An arginine on a loop of the target, a bacteriophage protein, stood out at this site: two acidic side chains of the starting antibody Fv paired with its charge, while a tyrosine and an isoleucine lay against it. Much of the remaining site was helical and rich in acidic residues.

Target sequence: MAGNLVIVCRDQDADAFYELMQEYGSFQTRLSSTAWYLNMNVVPESLQDEILERLGRYTTVYIFEATSVTYNTIDSNAAETLGTLFGE

Starting design: VH: EVQLVQSGAEVKKPGASVKVSCKASGYTFTSFTMHWVRQAPGQGLEWIGGISLIIGIPYYRRKFQGRVTMTADTSTSTVYMELSSLRSEDTAVYYCARQAKIGGYYIRAFAYWGQGTLVTVSS VL: DVQVTQSPSSLSASVGDRVTITCRSSQSSDKYTGNLPLSWYLHKPGKAPQLLIYDDSDRLSGVPDRFSGSGSGTDFTLTISSLQPEDFATYYCLQTGVSSATFGQGTKVEIK

Backbone model:
């Protein structure tokens, strides 16, 4: 039921997105300075609306819905979050 | 067209809780955040927090964290704000408010307001 | 957190006067990069606040053109070019952050 989402922003918006993503707690992990994994039961269009309502109309955002994931990382938080919520 | 109608005045004793309602109409309820703002007598406006009806997640000003709970009932298009452990300083008019949407774009400013609910905390 | 200092706290003016109210923010604002937009409100006793200006300088449709907002970064100004009888009220700025919103202390505009 919960969606597997990847959220990408521009460098200039990274701090605002970081602050926003903190509200989602353990259902998100930061993949890079401008990218997050988010596990949320929401269609991508609704999350886009939330982001624009919170960050303003000039915000650039890309939201990808993922059906699978493969990763190699030294970031233990990212590995744990993906393994727990994405199923592997 | 957009209307926000709040519940009536409340009188409470210190230590009690109060739950104020805000019934929305004239727009798609689940497309916006409902915010709460208060004004104590002789004081300015103070933002308390909001609940996103888009994703169903509340967020609160740090000062109120732990004492405020915001919930919604989408079947009645109603938002609730509950403030616990009331003190005399919580005596205020409480407003619900919604941000503007202009030309299809969300605007971070409060264009629509409820009529206000007076909450009086007295011993 | 963002702090907003509004001045003056009150002023006395006559119908027809030019009135200027300022807000200063502890953090810089830029409405084009998801920063901290500033808005202005009018508030009369017994009524809900009324939005006048959003995104620092944009006038809401239906608001008279005697109201103008200006400024950027940390310093913002609301100007009423020719004060009218209905303009005697308390004015507030609001700076909106990602997970916060901060009102200025307010400016009461009174009849001289």
């Amino acid at each position: 039921m919960a969606g597997n989402l990847v959220i990408v922003c521009r460098d200039q918006d990274a701090d605002a997105f970081y602050e926003l993503m903190q509200e989602y707690g353990s259902f998100q992990t930061r993949l890079s300075s401008t990218a997050w994994y988010l596990n949320m039961n929401v269609v991508p269009e609704s999350l886009q609306d939330e982001i624009l309502e919170r960050l303003g109309r000039y915000t650039t955002v890309y939201i990808f819905e993922a059906t699978s994931v493969t990763y190699n990382t030294i970031d233990s938080n990212a590995a744990e979050t993906l393994g727990t919520l994405f199923g592997e | 067209e957009v209307q926000l109608v709040q519940s009536g005045a409340e009188v409470k004793k210190p230590g009690a809780s109060v739950k104020v309602s805000c019934k929305a109409s004239g727009y798609t309820f689940t497309s916006f955040t409902m915010h709460w703002v208060r004004q104590a007598p002789g004081q300015g406006l103070e933002w308390i927090g909001g609940i996103s009806l888009i994703i169903g997640i509340p967020y609160y000003r740090r000062k109120f964290q732990g004492r405020v709970t915001m919930t919604a009932d989408t079947s009645t298009s109603t938002v609730y704000m509950e403030l616990s452990s009331l003190r005399s300083e919580d005596t205020a008019v409480y407003y619900c408010a919604r941000q503007a949407k202009i030309g299809g774009y969300y605007i971070r400013a409060f264009a629509y307001w409820g009529q206000g609910t007076l909450v009086t905390v007295s011993s | 957190d963002v702090q907003v200092t509004q001045s003056p706290s009150s002023l006395s003016a006559s119908v027809g006067d030019r009135v200027t109210i300022t807000c200063r923010s502890s953090q810089s604002s830029d409405k084009y990069t998801g920063n901290l937009p500033l808005s202005w409100y009018l508030h009369k006793p017994g009524k809900a606040p009324q939005l006048l200006i959003y995104d620092d300088s944009d006038r809401l449709s239906g608001v008279p053109d005697r109201f103008s907002g200006s400024g950027s970064g940390t310093d913002f100004t609301l100007t009423i070019s020719s004060l009218q009888p209905e303009d005697f009220a308390t004015y507030y700025c609001l700076q909106t952050g990602v997970s916060s919103a901060t009102f200025g202390q307010g400016t009461k505009v009174e009849i001289k």

Nothing here was measured; every structure and outcome was predicted. Residues are numbered sequentially along each chain. Antibody residues are marked heavy or light, and unmarked ones belong to the target. Each variant was made from, and compared with, the best design so far.

The variant with heavy Y105D, heavy Y106D and light S99H, modelled with the target, was seemingly a far weaker binder. The tyrosines had rested on R57 and on D49, L52 and E53, while the serine had hydrogen-bonded to E23 and R54. No reliable complex emerged, but an aspartate facing D49 and E53 was plausibly repelled.

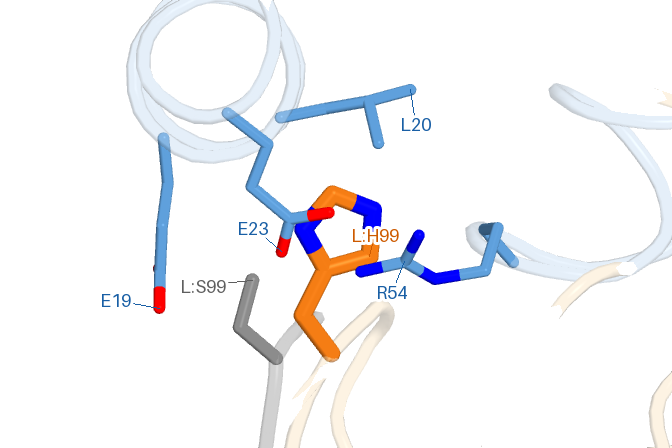
Light S99H is overlaid on the earlier pose near E23 and R54, with the old side chain gray, the new one orange and target residues blue. Each close-up shows one of several predicted models, with close polar atoms joined by dashes; the text follows the consensus of the predictions, so the two can differ.

Much weaker binding was computed for heavy I57N and I107V with light D55W and S99T. The smaller heavy-chain residues largely withdrew from Y24 and R57, and the threonine bonded to E19 instead of E23 and R54. Tryptophan lay against R57, but both salt bridges to that arginine disappeared, probably adding to the cost.

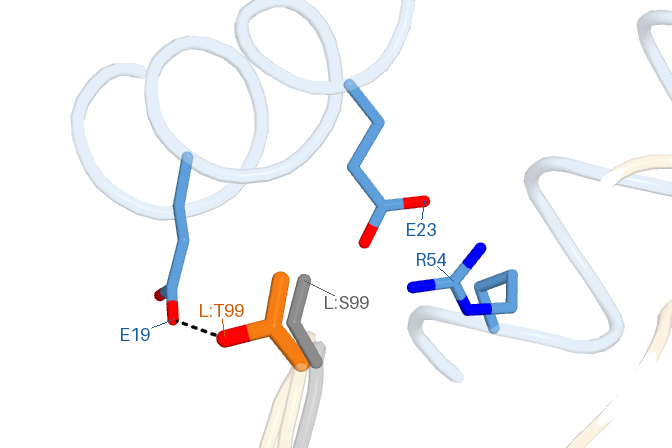
Light S99T is shown with E19, E23 and R54.

The variant with heavy Y106L and I107V and light D55E and V98I was predicted to lose affinity. Glutamate kept the salt bridge to R57, but heavy L106 gave up L52, heavy V107 left R57, and light I98 lost A16 and L20. The antibody also shifted, breaking the hydrogen bonds from heavy T33 to E53. Mostly conservative edits had together disturbed the fit.

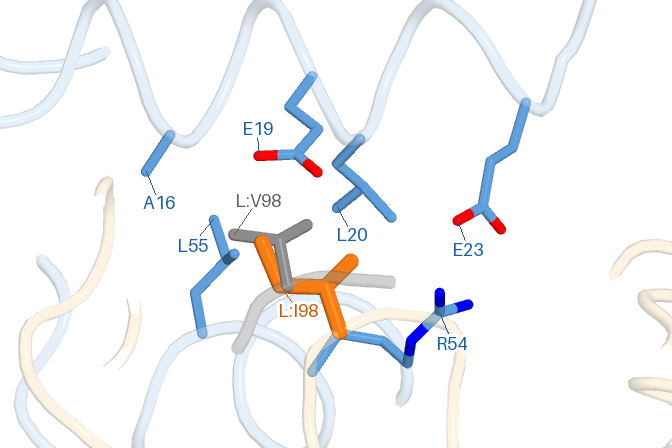
Light V98I is shown with A16, E19, L20 and L55.

Predicted binding under heavy I107W was impaired. This CDR-H3 position still touched R57, but light D55 and D58 lost their salt bridges to it. The bulky indole may have interfered with that charge pairing.

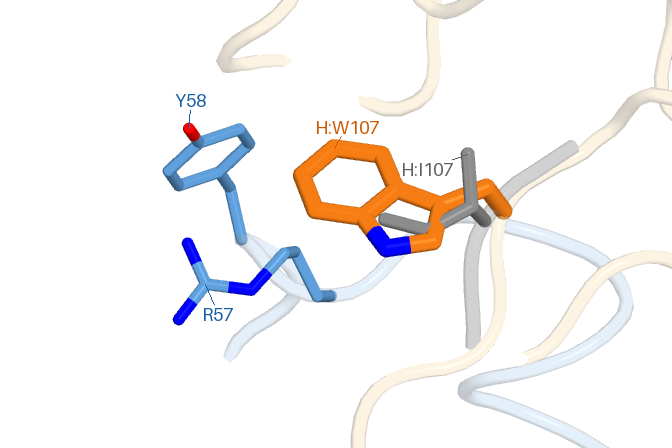
Heavy I107W is shown beside R57 and Y58.

In the modelled complex, heavy T33Y with light K31S and Y32D seemed to bind far more weakly. Heavy T33 had hydrogen-bonded to E53, and light Y32 had leaned on Y58, which light K31 only grazed. The variant could not be placed reliably, so crowding near E53 and loss of the ring beside Y58 remained only possible causes.

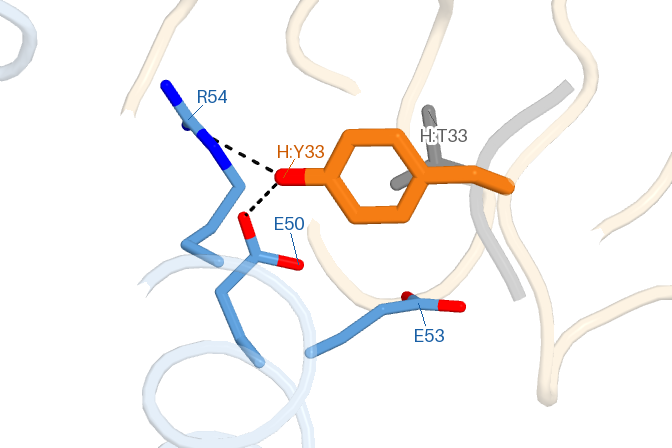
Heavy T33Y is shown with E50, E53 and R54.

Computed binding was much weaker for heavy I54V, I55L and R108E with light Y32E. The CDR-H2 isoleucines had covered the surface around E50, and heavy R108 had hydrogen-bonded to the backbone of R54 and L55. The new contacts were uncertain. Glutamate cannot donate hydrogen bonds to backbone carbonyls, which made heavy R108E a suspect.

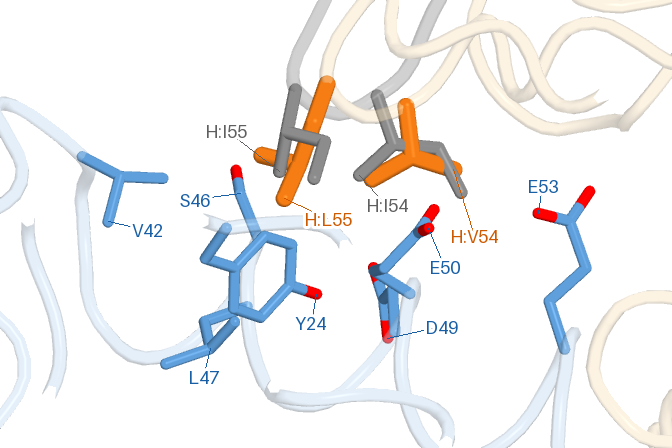
Heavy I55L and I54V are shown with Y24, V42, D49 and E50.

The heavy T33R, I55F and R108E variant was expected to lose a great deal of affinity. It enlarged the residues that had met E53 and the Y24 and M40 patch, and again removed the donor to the R54 and L55 backbone. Without a dependable pose, crowding and charge effects could not be separated.

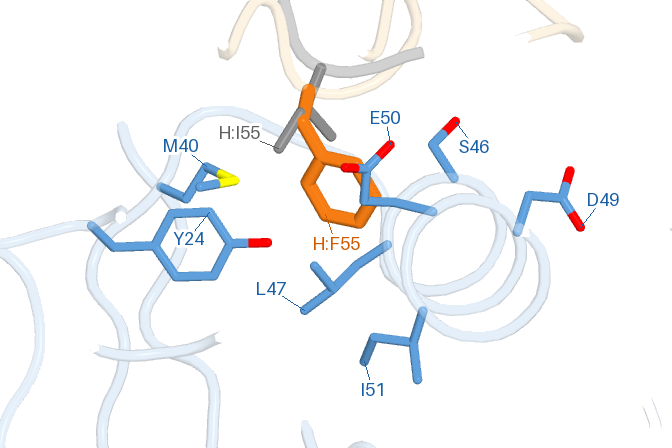
Heavy I55F is overlaid on the earlier pose near Y24, M40 and E50.

Predicted binding under heavy T33S, I54S and Q99Y with light T33S was roughly preserved. Heavy S33 kept the bonds to E53, heavy S54 exchanged broad packing for a hydrogen bond to E50, and heavy Y99 lay against E53 instead of bonding to its backbone. Light S33 settled against Q12, while heavy Y59 lost its bond to R54. Gains and losses may have cancelled, and the edits were not kept.

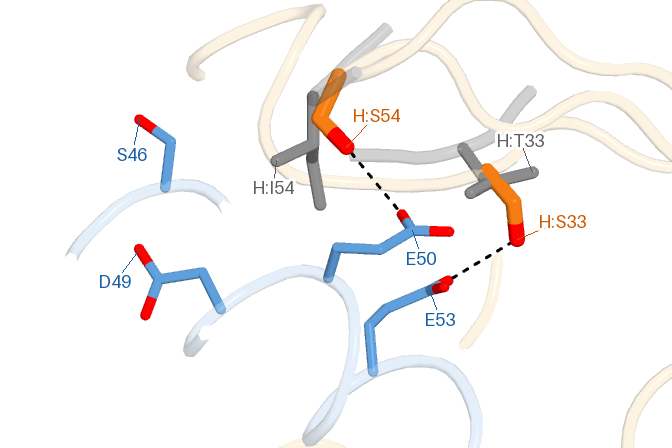
Heavy I54S and T33S are shown with S46, D49, E50 and E53.

The light N35R variant, as modelled, seemed about equal as a binder. The CDR-L1 asparagine had made no lasting contact, and arginine merely brushed Y58, apparently finding no partner for its charge. The starting design remained the best design so far.

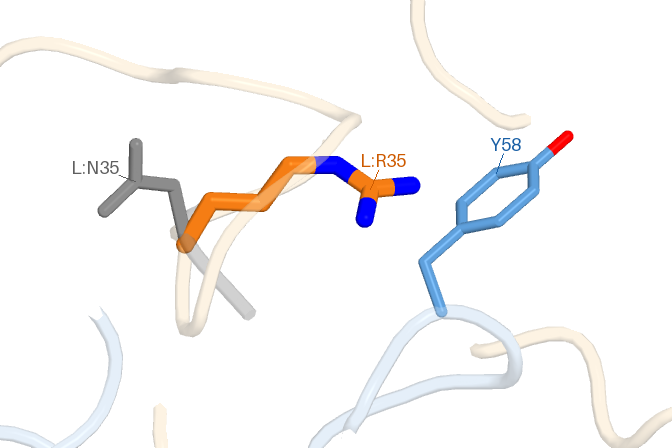
Light N35R is shown beside Y58.

Far weaker binding was computed for heavy I54A, I55L and R108E. No trustworthy pose was found. Alanine offered less surface to the helix around E50, but the recurring feature was glutamate at heavy 108, which may have been unwelcome near backbone carbonyls and E53.

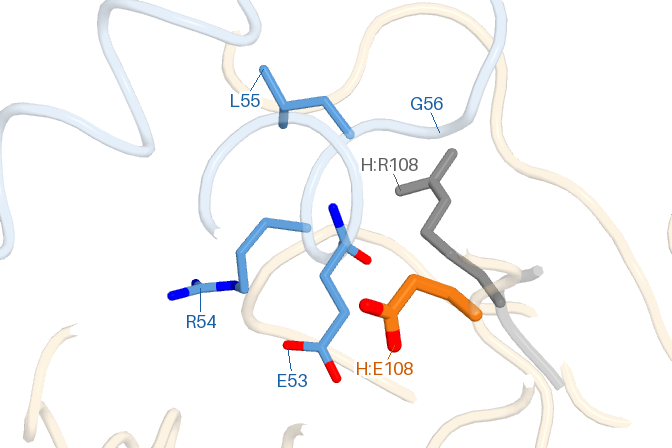
Heavy R108E is overlaid on the earlier pose near E53, R54, L55 and G56.

The heavy F32H, S52K and Y106R variant was predicted to lose much of its affinity. The phenylalanine had only skimmed E53, but the serine had bonded to E50 and the tyrosine had covered D49, L52 and E53. The new arrangement was unresolved. Positive charge might seem suited to this acidic helix, yet long side chains may not have fitted where a small hydroxyl and a flat ring had.

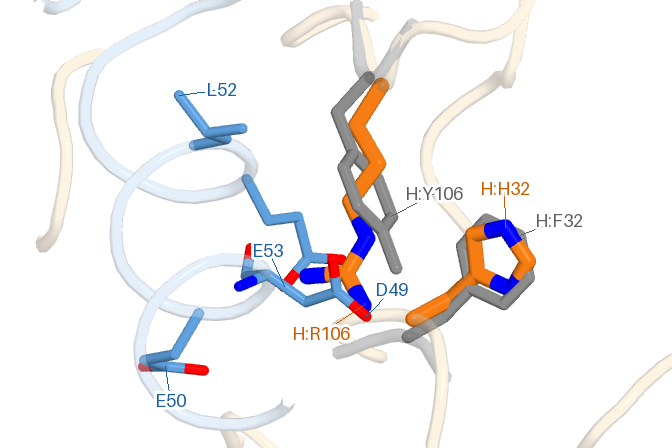
Heavy Y106R and F32H are overlaid on the earlier pose near D49, L52 and E53.

Modelled binding under heavy I55Y, Y59K, Y106R and I107Y was severely impaired. The original residues had met Y24 and M40, E23 and R54, the helix around L52, and R57. Reshaping so much packing at once left no credible pose and no identifiable culprit.

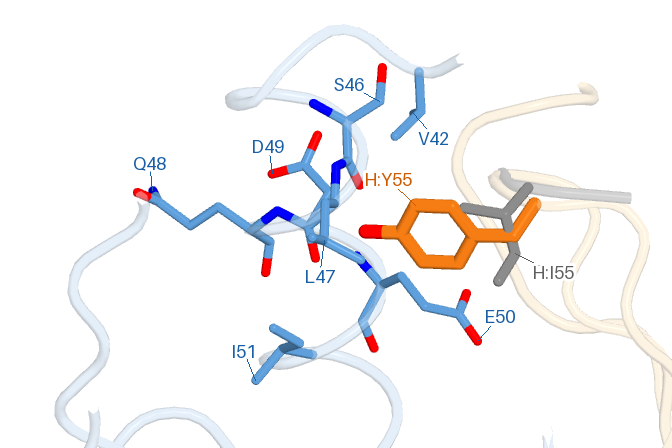
Heavy I55Y is overlaid on the earlier pose near V42, L47 and E50.

The variant with heavy S52G and light D58N and S99E was, in the model, a much weaker binder. The replaced side chains had supplied hydrogen bonds to E50, E23 and R54 and a salt bridge to R57. Its placement was uncertain, though the new glutamate could have been repelled by E19 and E23.

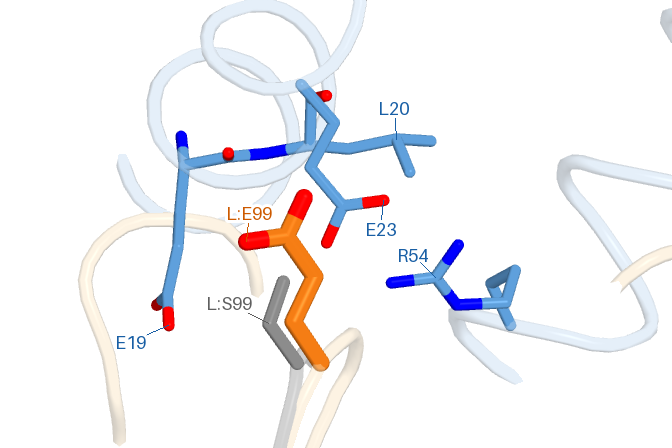
Light S99E is overlaid on the earlier pose near E19, E23 and R54.

Tighter binding was computed for heavy Q99L. This CDR-H3 glutamine had hydrogen-bonded to the backbone of E53, whereas leucine packed against that residue. A glutamate has a nonpolar stem, and covering it may have been worth more than the lost bond. This became the best design so far.

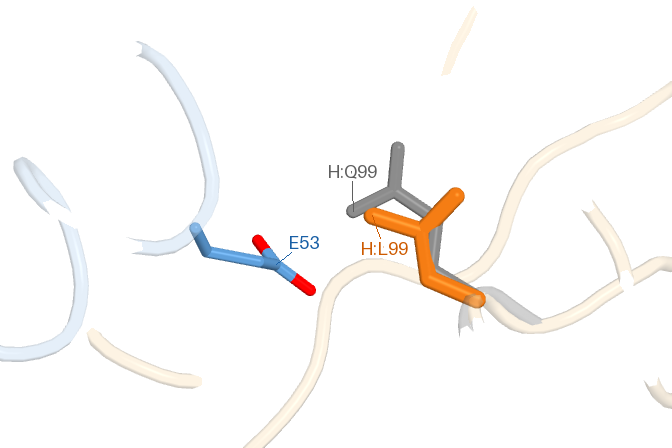
Heavy Q99L is shown beside E53.

The heavy T33N, I54V and I55L variant was predicted to gain affinity. In CDR-H1, asparagine retained the backbone hydrogen bond to E53 and directed its other bond to E50. Valine touched only E50, while leucine added V42 to the contacts with Y24, M40 and E50. None could be credited alone, and all were carried forward. Their success also strengthened the suspicion against heavy R108E, which had earlier accompanied the same valine and leucine.

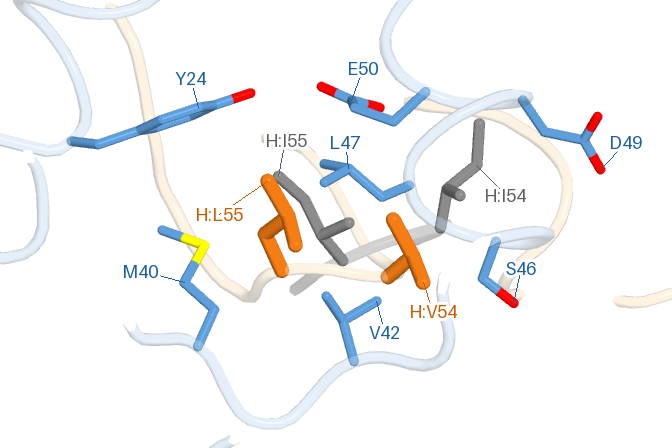
Heavy I55L and I54V are shown with Y24, M40, V42 and E50.

Predicted binding under heavy N33R was greatly impaired. Arginine turned the hydrogen bond with E50 into a salt bridge, but brought its charge close to R54, and heavy R108 lost its bond to the L55 backbone. Repulsion and bulk probably outweighed the new pairing, so asparagine stayed.

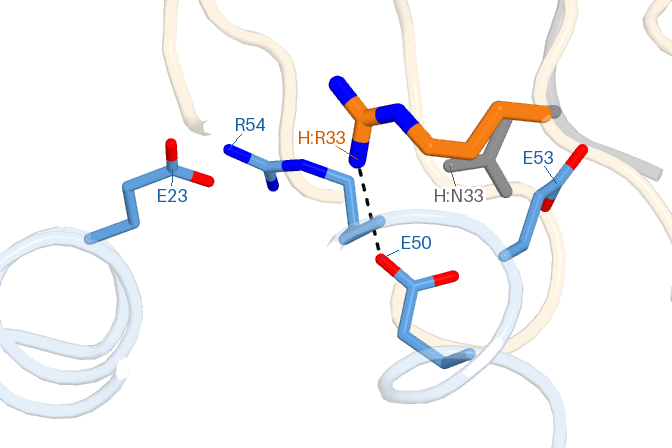
Heavy N33R is shown with E23, E50, E53 and R54.

The variant with heavy R108Q and light Y32E, N35R and P37L, modelled with the target, was seemingly a stronger binder. Heavy Q108 bonded to the backbone of E53 rather than that of R54 and L55. Where light N35 had made no steady contact, light R35 formed a salt bridge with D13, rested on A16 and hydrogen-bonded to T59 and the L55 backbone. Light E32 and L37 only grazed Y58 and R57, while light T33 gained a backbone bond with Y58. Since light N35R alone had changed little, shortening heavy 108 may have let it take over at L55, though no variant isolated this. All these edits were kept.

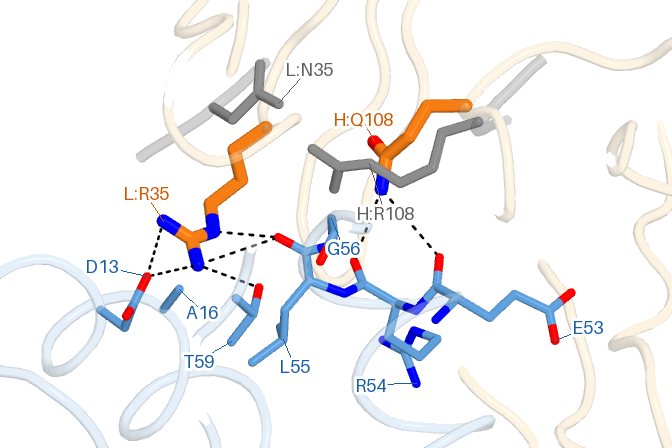
Heavy R108Q and light N35R are shown with D13, A16, E53, L55 and T59.

The best design overall combined heavy T33N, I54V, I55L, Q99L and R108Q with light Y32E, N35R and P37L. Its interface was modelled with confidence, and it was predicted to bind far better than the start.

Final design: VH: EVQLVQSGAEVKKPGASVKVSCKASGYTFTSFNMHWVRQAPGQGLEWIGGISLVLGIPYYRRKFQGRVTMTADTSTSTVYMELSSLRSEDTAVYYCARLAKIGGYYIQAFAYWGQGTLVTVSS VL: DVQVTQSPSSLSASVGDRVTITCRSSQSSDKETGRLLLSWYLHKPGKAPQLLIYDDSDRLSGVPDRFSGSGSGTDFTLTISSLQPEDFATYYCLQTGVSSATFGQGTKVEIK

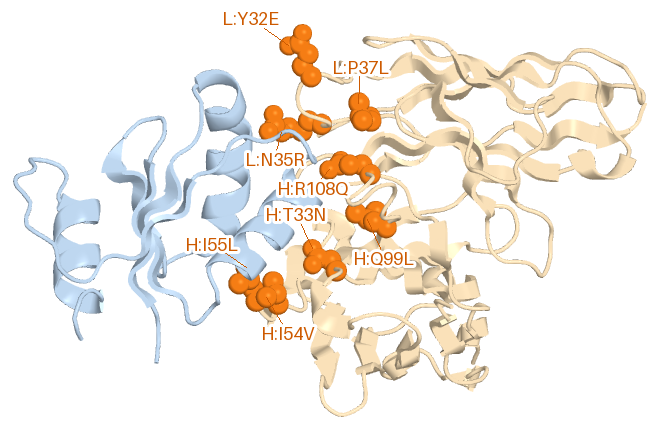
The final complex is shown with the target pale blue, the binder pale orange and the changed side chains as orange spheres.

The predictions favored meeting the acidic helix around E50 and E53 with neutral residues: compact hydrogen-bonding side chains at heavy 33 and 52, leucine at heavy 99 and tyrosine at heavy 106. Heavy L99 was the only gain traced to a single edit. The patch of Y24, M40 and V42 suited an aliphatic residue at heavy 55, while R57 suited an acid at light 55, with heavy Y105 and I107 alongside. Light V98 covered A16, L20 and L55, and light S99 bonded to E23 and R54. Arginine at light 35 reached D13 and the L55 backbone in a design with glutamine at heavy 108.

The predictions disfavored arginine at heavy 33 and tryptophan at heavy 107. Less certainly, because these edits never came alone, they argued against glutamate at heavy 108 and against replacing heavy S52, heavy Y106 or light S99.